User: The target is recombination protein NinB from Entomomonas.

Target sequence: MNCKAMEKKELTIKNEFDKNSFINFFIALDLTIPKKIIIEDQKNSRTAAQNRLLWLWNNEIQKFMFDHSGITASAFDWHETMVERLCPTVNKEIILPNGETVSIQERTRTSKFNTKKMTEYLEMLDAYCASFGLLLPHPQDLMNAIYGKRNI

Starting minibinder: MTREELRKKAREQIEKEGKELWKEYGFESFEEMVELLTLYAKINKEEDNLSYALYELLDSYEDNGPAYRALYEANQ

Backbone model:
């Protein structure tokens, strides 16, 4: 048999780029083995507004560090640095082929945060940056989207 | 702006963050990442925000990679 059973795929469709990608993926499906597709609302990921705020802030951190200390690390480098500093790592134990157990550290990834965890991270990042003199921007549209409008 | 101008900016954005990013995130090539970022920015109308577009592309590639690859191949 020239076909392999396909492993379970989970795709997250959040925007038009994702839709176009899925359409091409769907067209290319091999139906030698029937496929089952389940579409449901995503319920456990951080919001687009939180994600936009995070990357606005990572770019602000990069600019601040270059301007004030001459440090040339990228926004992605600063993202990884801040996550490592503000979020504890998770130890994962694995068993080697020889039967030994070793501990590896699994990095915390904000892409896996739910809405609550992402809010907590953003608040820690804001406070941490303030502690060394960087006052991060709080655009009204993003703050409204994340926290809701305040009563007048 | 033209697609070629956008591709040039996308390449520059990726190079600013590191030419080896595609390996770290499991893309098949540097050019795949350039083309996908270009398509992302064009389709999602993020031409003026390539840093965010790149972040979103990288953040989603672990789960969406097979679909993103299919889009890339359809545009070759």
């Amino acid at each position: 048999m020239n076909c392999k059973a396909m492993e379970k795929k989970e795709l997250t469709i959040k925007n038009e780029f994702d839709k176009n990608s899925f359409i091409n993926f769907f067209i290319a499906l091999d139906l030698t083995i029937p496929k089952k597709i389940i579409i449901e609302d995503q319920k456990n990921s951080r919001t687009a507004a939180q994600n936009r705020l995070l990357w606005l802030w990572n770019n602000e951190i990069q600019k601040f560090m270059f301007d004030h200390s001459g440090i040339t690390a990228s926004a992605f480098d600063w993202h990884e640095t801040m996550v490592e500093r503000l979020c504890p790592t998770v130890n994962k134990e694995i068993i080697l082929p020889n039967g030994e157990t070793v501990s590896i550290q699994e990095r915390t990834r904000t892409s896996k945060f739910n809405t609550k965890k992402m809010t907590e991270y953003l608040e820690m990042l804001d406070a941490y940056c303030a502690s060394f003199g960087l006052l991060l921007p709080h655009p009204q549209d993003l703050m409204n989207a994340i926290y809701g409008k305040r009563n007048i | 702006m033209t697609r070629e101008e956008l591709r040039k900016k996308a390449r520059e954005q990726i190079e600013k963050e590191g030419k080896e990013l595609w390996k770290e995130y499991g893309f098949e090539s540097f050019e795949e990442m350039v083309e996908l970022l270009t398509l992302y920015a064009k389709i999602n109308k993020e031409e003026d925000n390539l840093s965010y577009a790149l972040y979103e592309l990288l953040d989603s590639y672990e789960d969406n990679g097979p679909a993103y690859r299919a889009l890339y191949e359809a545009n070759q």

Expert: All structures and binding effects here are computed estimates that experiments would still have to confirm.

User: What do the binder edits p.Glu24Lys in helix 2 and p.Tyr55Phe in helix 4 do?

Expert: Together they are predicted to stabilize the complex, giving a new running best. Binder Glu24 sits near the like-charged target Glu80, whereas Lys24 forms a salt bridge with it. Binder Phe55 loses tyrosine's hydrogen bond to target Asn51 but still packs against Asn51, Trp55 and Phe76. Turning repulsion into attraction plausibly helps, though neither edit is tested alone.

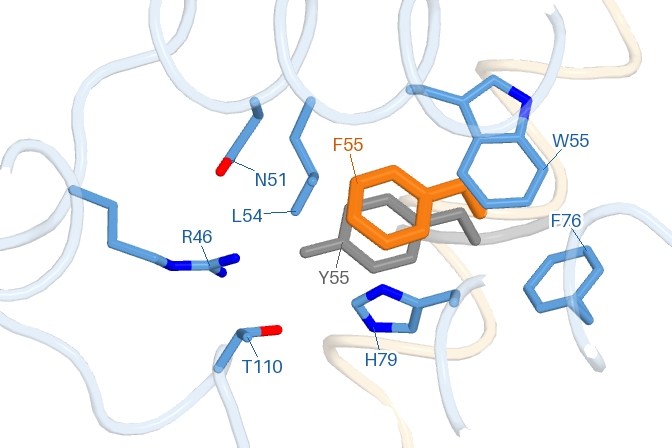
The p.Tyr55Phe edit near target Asn51, Trp55 and Phe76, with the old side chain gray, the new one orange and target residues blue. These views use one predicted model apiece and draw its polar contacts as dashes; some don't hold up in repeat predictions, and the text doesn't count them.

User: Building on that, what about p.Leu54Thr and p.Leu58Asp in helix 4?

Expert: This variant badly underperforms the running best in silico and is dropped. Both binder leucines rest against target Phe76, and without them no reliable binding mode emerges. A small polar side chain and a charged one probably make poor partners for that aromatic ring.

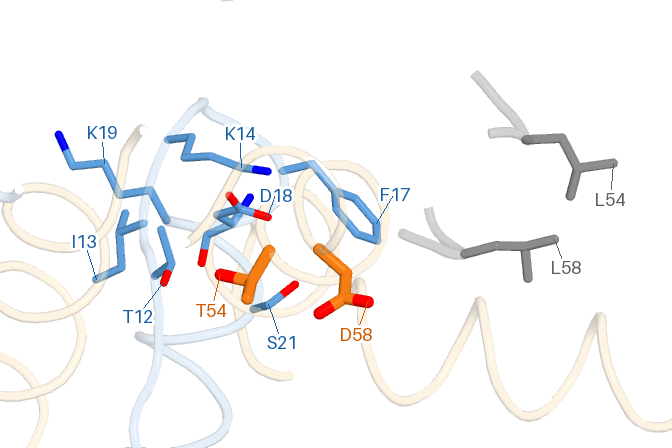
The p.Leu54Thr and p.Leu58Asp edits, overlaid on the earlier design's pose, with target Lys14, Phe17 and Asp18.

User: How do p.Glu46Arg, in a loop, and p.Asn64Arg, in helix 4, fare?

Expert: They are predicted to destabilize the complex severely and are discarded. Binder Glu46 forms a salt bridge with target Arg52, and binder Asn64 hydrogen-bonds to the backbone of target Thr12. The variant cannot be placed with confidence. Arginine may repel Arg52 from position 46, or be too long at 64.

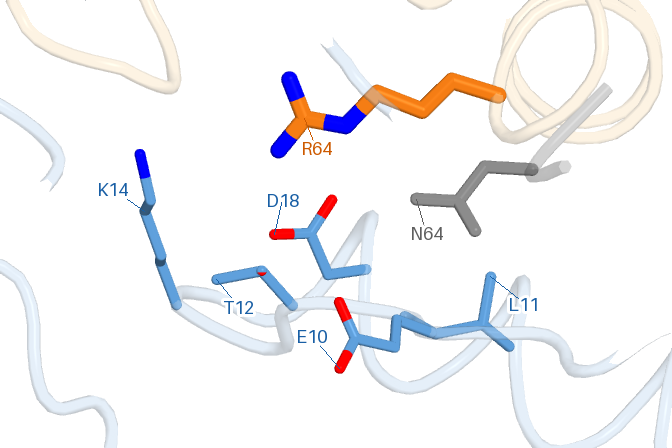
The p.Asn64Arg edit near target Leu11, Thr12 and Lys14.

User: And p.Glu20Asp, in a loop, with p.Ser51Gly in helix 4?

Expert: The result is expected to be a stronger binder and becomes the running best. Binder position 20 has no lasting target contact either way. Binder Ser51 hydrogen-bonds to target Trp55 and Asn59, while Gly51 only grazes Trp55, and binder Glu17 now packs against that tryptophan. Removing the side chain may let the helices settle differently, but the contacts don't clearly explain the gain.

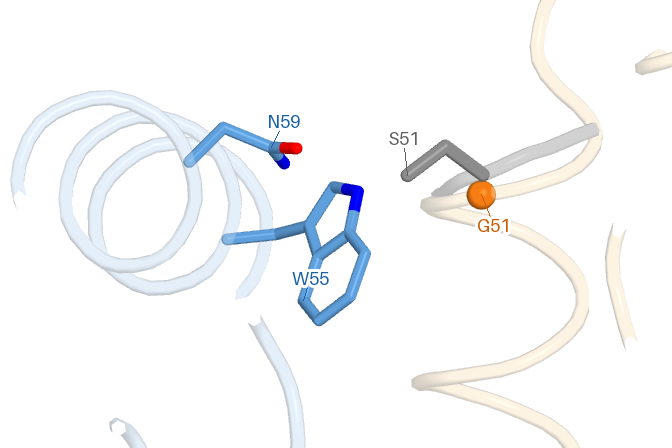
The p.Ser51Gly edit beside target Trp55 and Asn59.

User: What happens with p.Glu56Tyr and p.Leu71Phe, both in helix 4?

Expert: Expect a much weaker binder, so the running best stands. Binder Glu56 makes a salt bridge to target Lys14 and a hydrogen bond to Asn51; tyrosine keeps neither. Binder Phe71 retains leucine's packing on target Phe17 and Ser21 and adds Asn20. Elsewhere, binder Glu17, Leu21 and Phe55 lose some packing. The missing carboxylate seems the likelier cause.

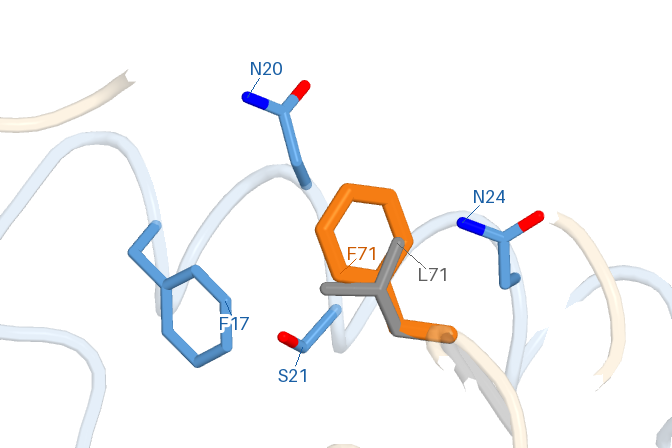
The p.Leu71Phe edit near target Phe17, Asn20 and Ser21.

User: What about p.Tyr25Ile in helix 2 with p.Asp63Arg in helix 4?

Expert: The pair underperforms in silico and is not kept. Binder Ile25 packs against target Phe76, which tyrosine only brushes. Binder Arg63 trades aspartate's salt bridge with target Lys112 for one with Glu10, and also contacts Leu11 and Thr12. Meanwhile, binder Glu17 loses its hold on target Trp55 and the Ala75 backbone. The new contacts apparently don't repay those lost.

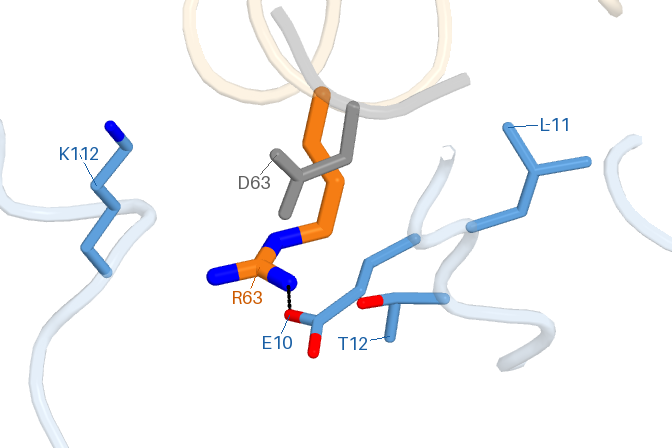
The p.Asp63Arg edit with target Glu10, Leu11, Thr12 and Lys112.

User: Suppose the edits are p.Glu17Val in helix 1 and p.Glu46Tyr in the loop?

Expert: They are predicted to destabilize the complex, so neither carries forward. Binder Glu17 hydrogen-bonds to the backbone of target Ala75 and Phe76 and packs against Trp55 and Phe76; valine keeps only the Phe76 packing. Binder Tyr46 scarcely reaches target Arg52, and the salt bridge is gone. Either lost carboxylate could account for the decline.

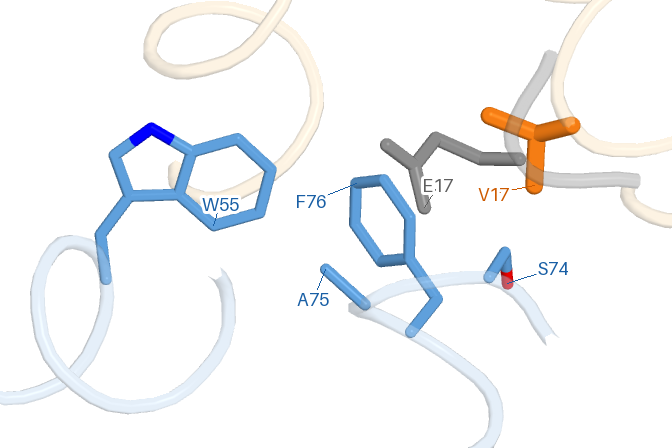
The p.Glu17Val edit near target Trp55, Ser74, Ala75 and Phe76.

User: How about p.Leu21Tyr in helix 2 and p.Leu39Lys in helix 3?

Expert: In silico, this variant underperforms by a wide margin and is set aside. Binder Leu21 lies against target Phe76, and binder Leu39 against target Phe17. The edited binder has no trustworthy placement. Tyrosine may crowd the first ring, while lysine would bring a charge into the nonpolar patch around the second.

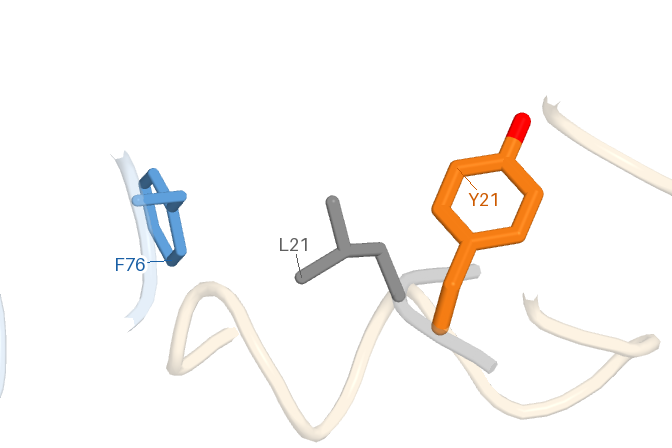
The p.Leu21Tyr edit, overlaid on the earlier design's pose, beside target Phe76.

User: What comes of p.Leu36Glu and p.Asn44Leu in helix 3?

Expert: A far weaker binder is expected, and the running best stays. Binder Leu36 touches target Phe17, while binder Asn44 hydrogen-bonds to target Asn15 and the Phe17 backbone. No dependable pose is found after the edits. They plausibly mismatch both sites, putting charge against a ring and a hydrocarbon against polar groups.

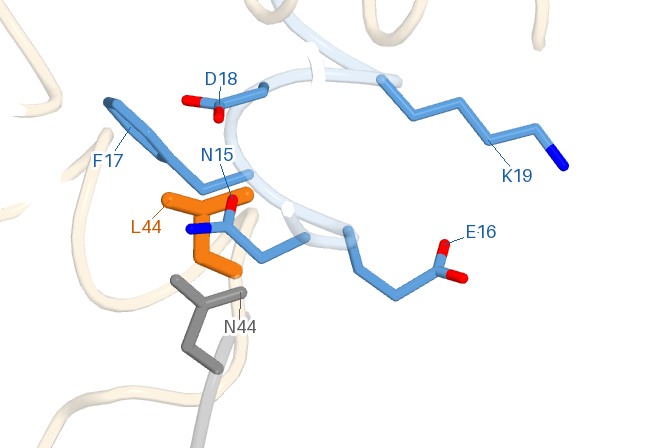
The p.Asn44Leu edit, overlaid on the earlier design's pose, near target Asn15, Glu16 and Phe17.

User: And p.Leu39His in helix 3 with p.Glu62Val in helix 4?

Expert: These are predicted to destabilize the complex greatly and are left behind. Binder Leu39 packs against target Phe17, and binder Glu62 pairs with target Arg109. The variant's binding mode is uncertain, but histidine is more polar than leucine and valine cannot form a salt bridge, so both may contribute.

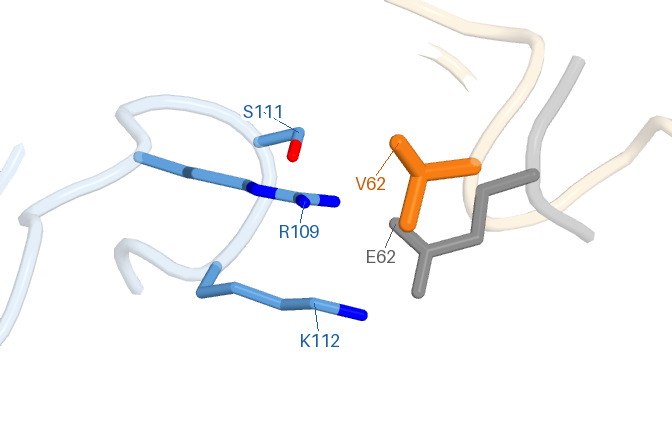
The p.Glu62Val edit near target Arg109, Ser111 and Lys112.

User: What do p.Leu36Phe in helix 3 and p.Glu56Ala in helix 4 do?

Expert: They underperform heavily in silico, leaving the running best unchanged. Binder Phe36 fails to keep leucine's contact with target Phe17, and binder Ala56 loses glutamate's bonds to target Lys14 and Asn51. Binder Leu57 also comes away from Phe17. Position 56 again seems to need its acid, though the bulkier residue at 36 may share the blame.

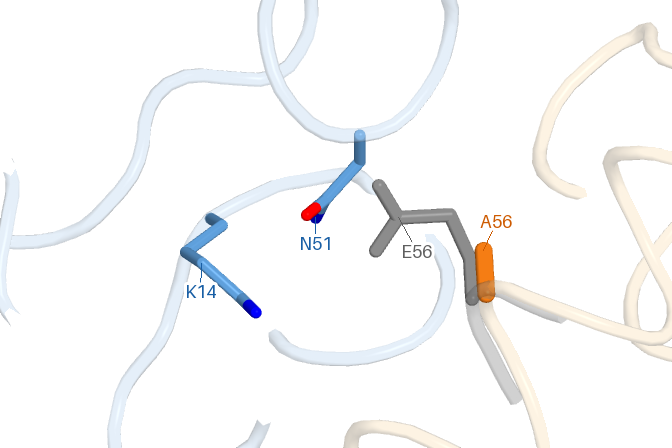
The p.Glu56Ala edit with target Lys14 and Asn51.

User: What if p.Leu36Phe is paired with p.Leu71Pro in helix 4?

Expert: That design is expected to be a much weaker binder and is not adopted. Both binder leucines contact target Phe17, with Leu71 also touching Ser21, and the variant finds no convincing pose. Proline lacks the backbone hydrogen-bond donor a helix uses and may distort helix 4, but its effect can't be separated from that of Phe36.

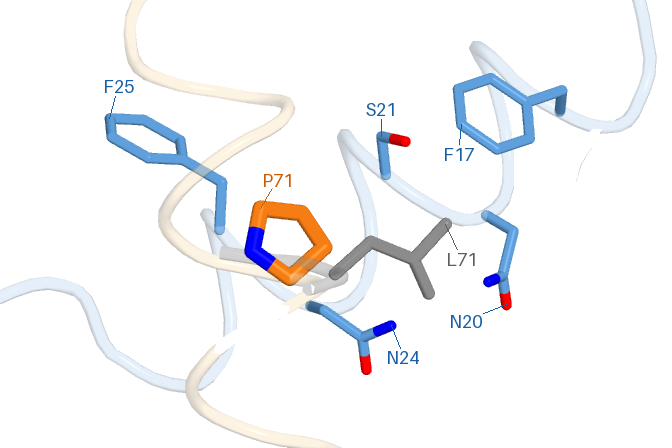
The p.Leu71Pro edit near target Phe17, Asn20 and Ser21.

User: How do p.Lys16Leu in helix 1 and p.Leu39Tyr in helix 3 compare?

Expert: They underperform the running best in silico and are dropped. Binder position 16 only skims target Ser74 before and after, and binder Tyr39 packs against target Phe17 as leucine does. The contacts don't explain the loss, though the larger ring may fit less comfortably.

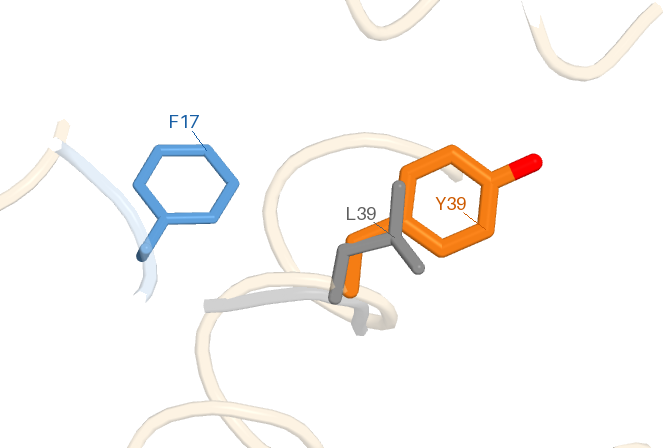
The p.Leu39Tyr edit beside target Phe17.

User: What about p.Tyr40Met in helix 3 alongside p.Glu56Tyr?

Expert: The prediction is a sharply destabilized complex, so neither edit stays. Binder Tyr40 lies against target Phe17, and binder Glu56 bonds to target Lys14 and Asn51. The variant has no credible bound arrangement. Losing the acid is again a plausible cause, and flexible methionine may be a poor substitute for the ring.

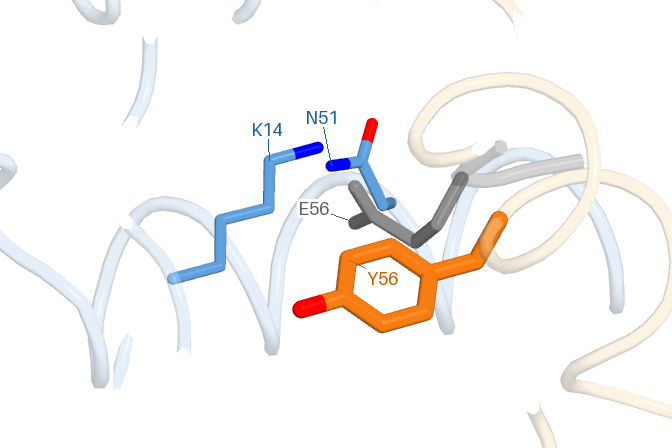
The p.Glu56Tyr edit near target Lys14 and Asn51.

User: And p.Lys24Arg in helix 2 with p.Pro66Glu in helix 4?

Expert: This pair outperforms in silico and becomes the running best. Binder Lys24 pairs with target Glu80 but lies near the positive Arg107, whereas Arg24 bridges both Asp77 and Glu80. Binder Glu66 keeps proline's packing against target Lys9 and Phe25 and adds a salt bridge to Lys9. Binder Asp59 also gains one with target Lys14. Better charge matching probably helps, and removing proline may steady the helix.

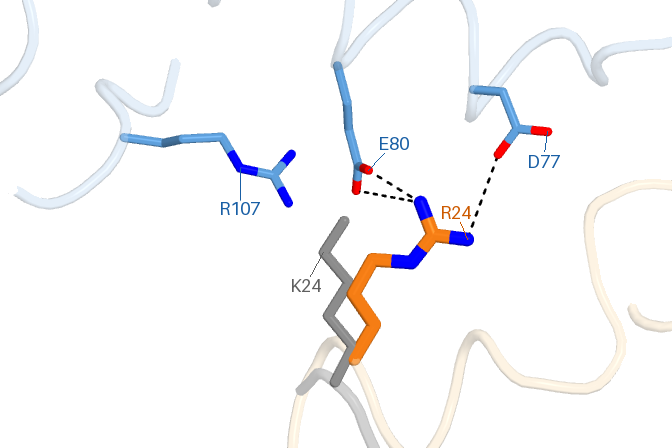
The p.Lys24Arg edit with target Asp77, Glu80 and Arg107.

User: From there, what do p.Leu36Phe and p.Leu39Phe in helix 3 do?

Expert: They are predicted to destabilize the complex markedly and are not retained. Both binder leucines pack against target Phe17, and with phenylalanines no reliable pose appears. The side chains remain hydrophobic, which suggests a problem of size or shape.

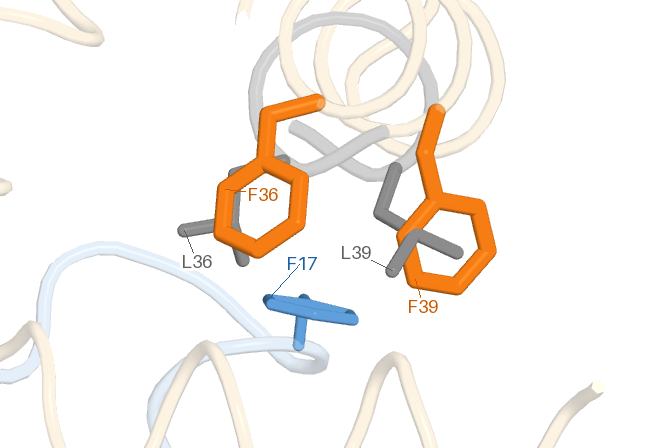
The p.Leu36Phe and p.Leu39Phe edits beside target Phe17.

User: How do p.Tyr52Phe and p.Leu71Phe in helix 4 fare?

Expert: Predicted binding is essentially unchanged, and the running best holds. Binder Phe52 packs against target Asn51, Arg52 and Trp55 just as tyrosine does, so the hydroxyl seems dispensable. Binder Phe71 keeps leucine's contacts and reaches target Asn24, while binder Ala70 loses Asn24 and Phe25. Phe71 appears tolerated here, which points toward p.Glu56Tyr as the problem in their earlier joint trial.

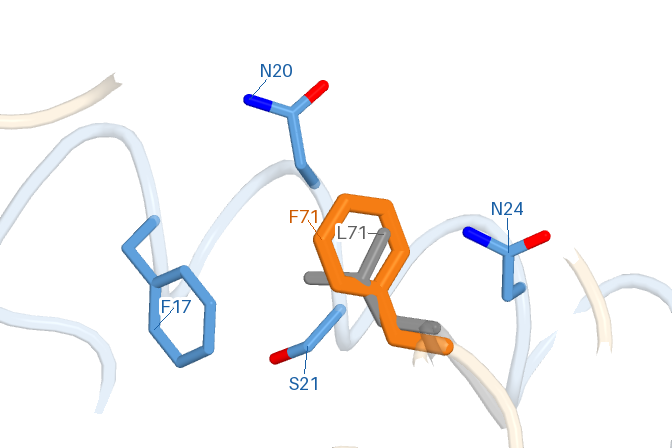
The p.Leu71Phe edit with target Phe17, Asn20, Ser21 and Asn24.

User: What about p.Glu17Ile in helix 1 and p.Asn49Ala in a loop?

Expert: The variant is expected to be a far weaker binder and is discarded. Binder Asn49 makes only glancing contact with target Arg52, whereas binder Glu17 hydrogen-bonds to the backbone of target Ala75 and Phe76. The new pose is uncertain. Like valine, isoleucine cannot make those bonds, though Asn49 might also matter for the loop's shape.

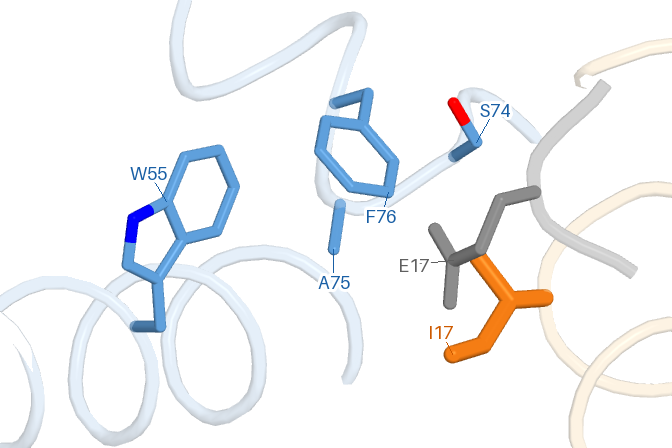
The p.Glu17Ile edit near target Trp55, Ser74, Ala75 and Phe76.

User: Which design is best overall, and what does this target want?

Expert: The best carries p.Glu20Asp, p.Glu24Arg, p.Ser51Gly, p.Tyr55Phe and p.Pro66Glu. It far outperforms the starting design in silico, with a confidently predicted interface.

Final sequence: MTREELRKKAREQIEKEGKDLWKRYGFESFEEMVELLTLYAKINKEEDNLGYALFELLDSYEDNGEAYRALYEANQ

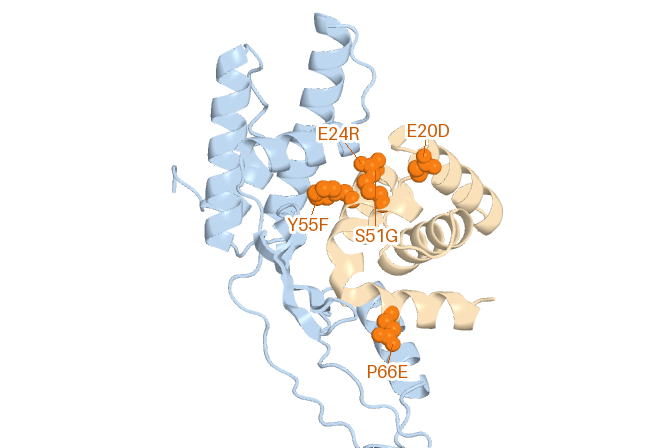
The whole final complex, with the target pale blue, the binder pale orange and side chains that differ from the start as orange spheres.

The predictions favor nonpolar packing around two target rings. Target Phe17 is surrounded by binder Leu36, Leu39, Tyr40, Ile43, Leu57, Tyr68 and Leu71, and target Phe76 is covered by binder Leu21, Leu54, Phe55 and Leu58. Leucine looks best suited to 36 and 39, while 52 and 71 appear to accept phenylalanine.

Around these patches, they favor complementary charges: binder Arg24 facing target Asp77 and Glu80, and acids at binder 46, 56, 59, 62, 63 and 66 facing target Arg52, Lys14, Arg46, Arg109, Lys112 and Lys9, respectively. Binder Glu17, Asn44 and Asn64 supply hydrogen bonds to the target backbone, while glycine suffices at binder 51.

Since the edits come in pairs, individual preferences remain inferences. With that limit, the predictions favor avoiding polar or charged replacements for the packing leucines, extra bulk at binder 21, 36 and 39, proline in helix 4, and loss of the carboxylates at binder 17, 46 and 56.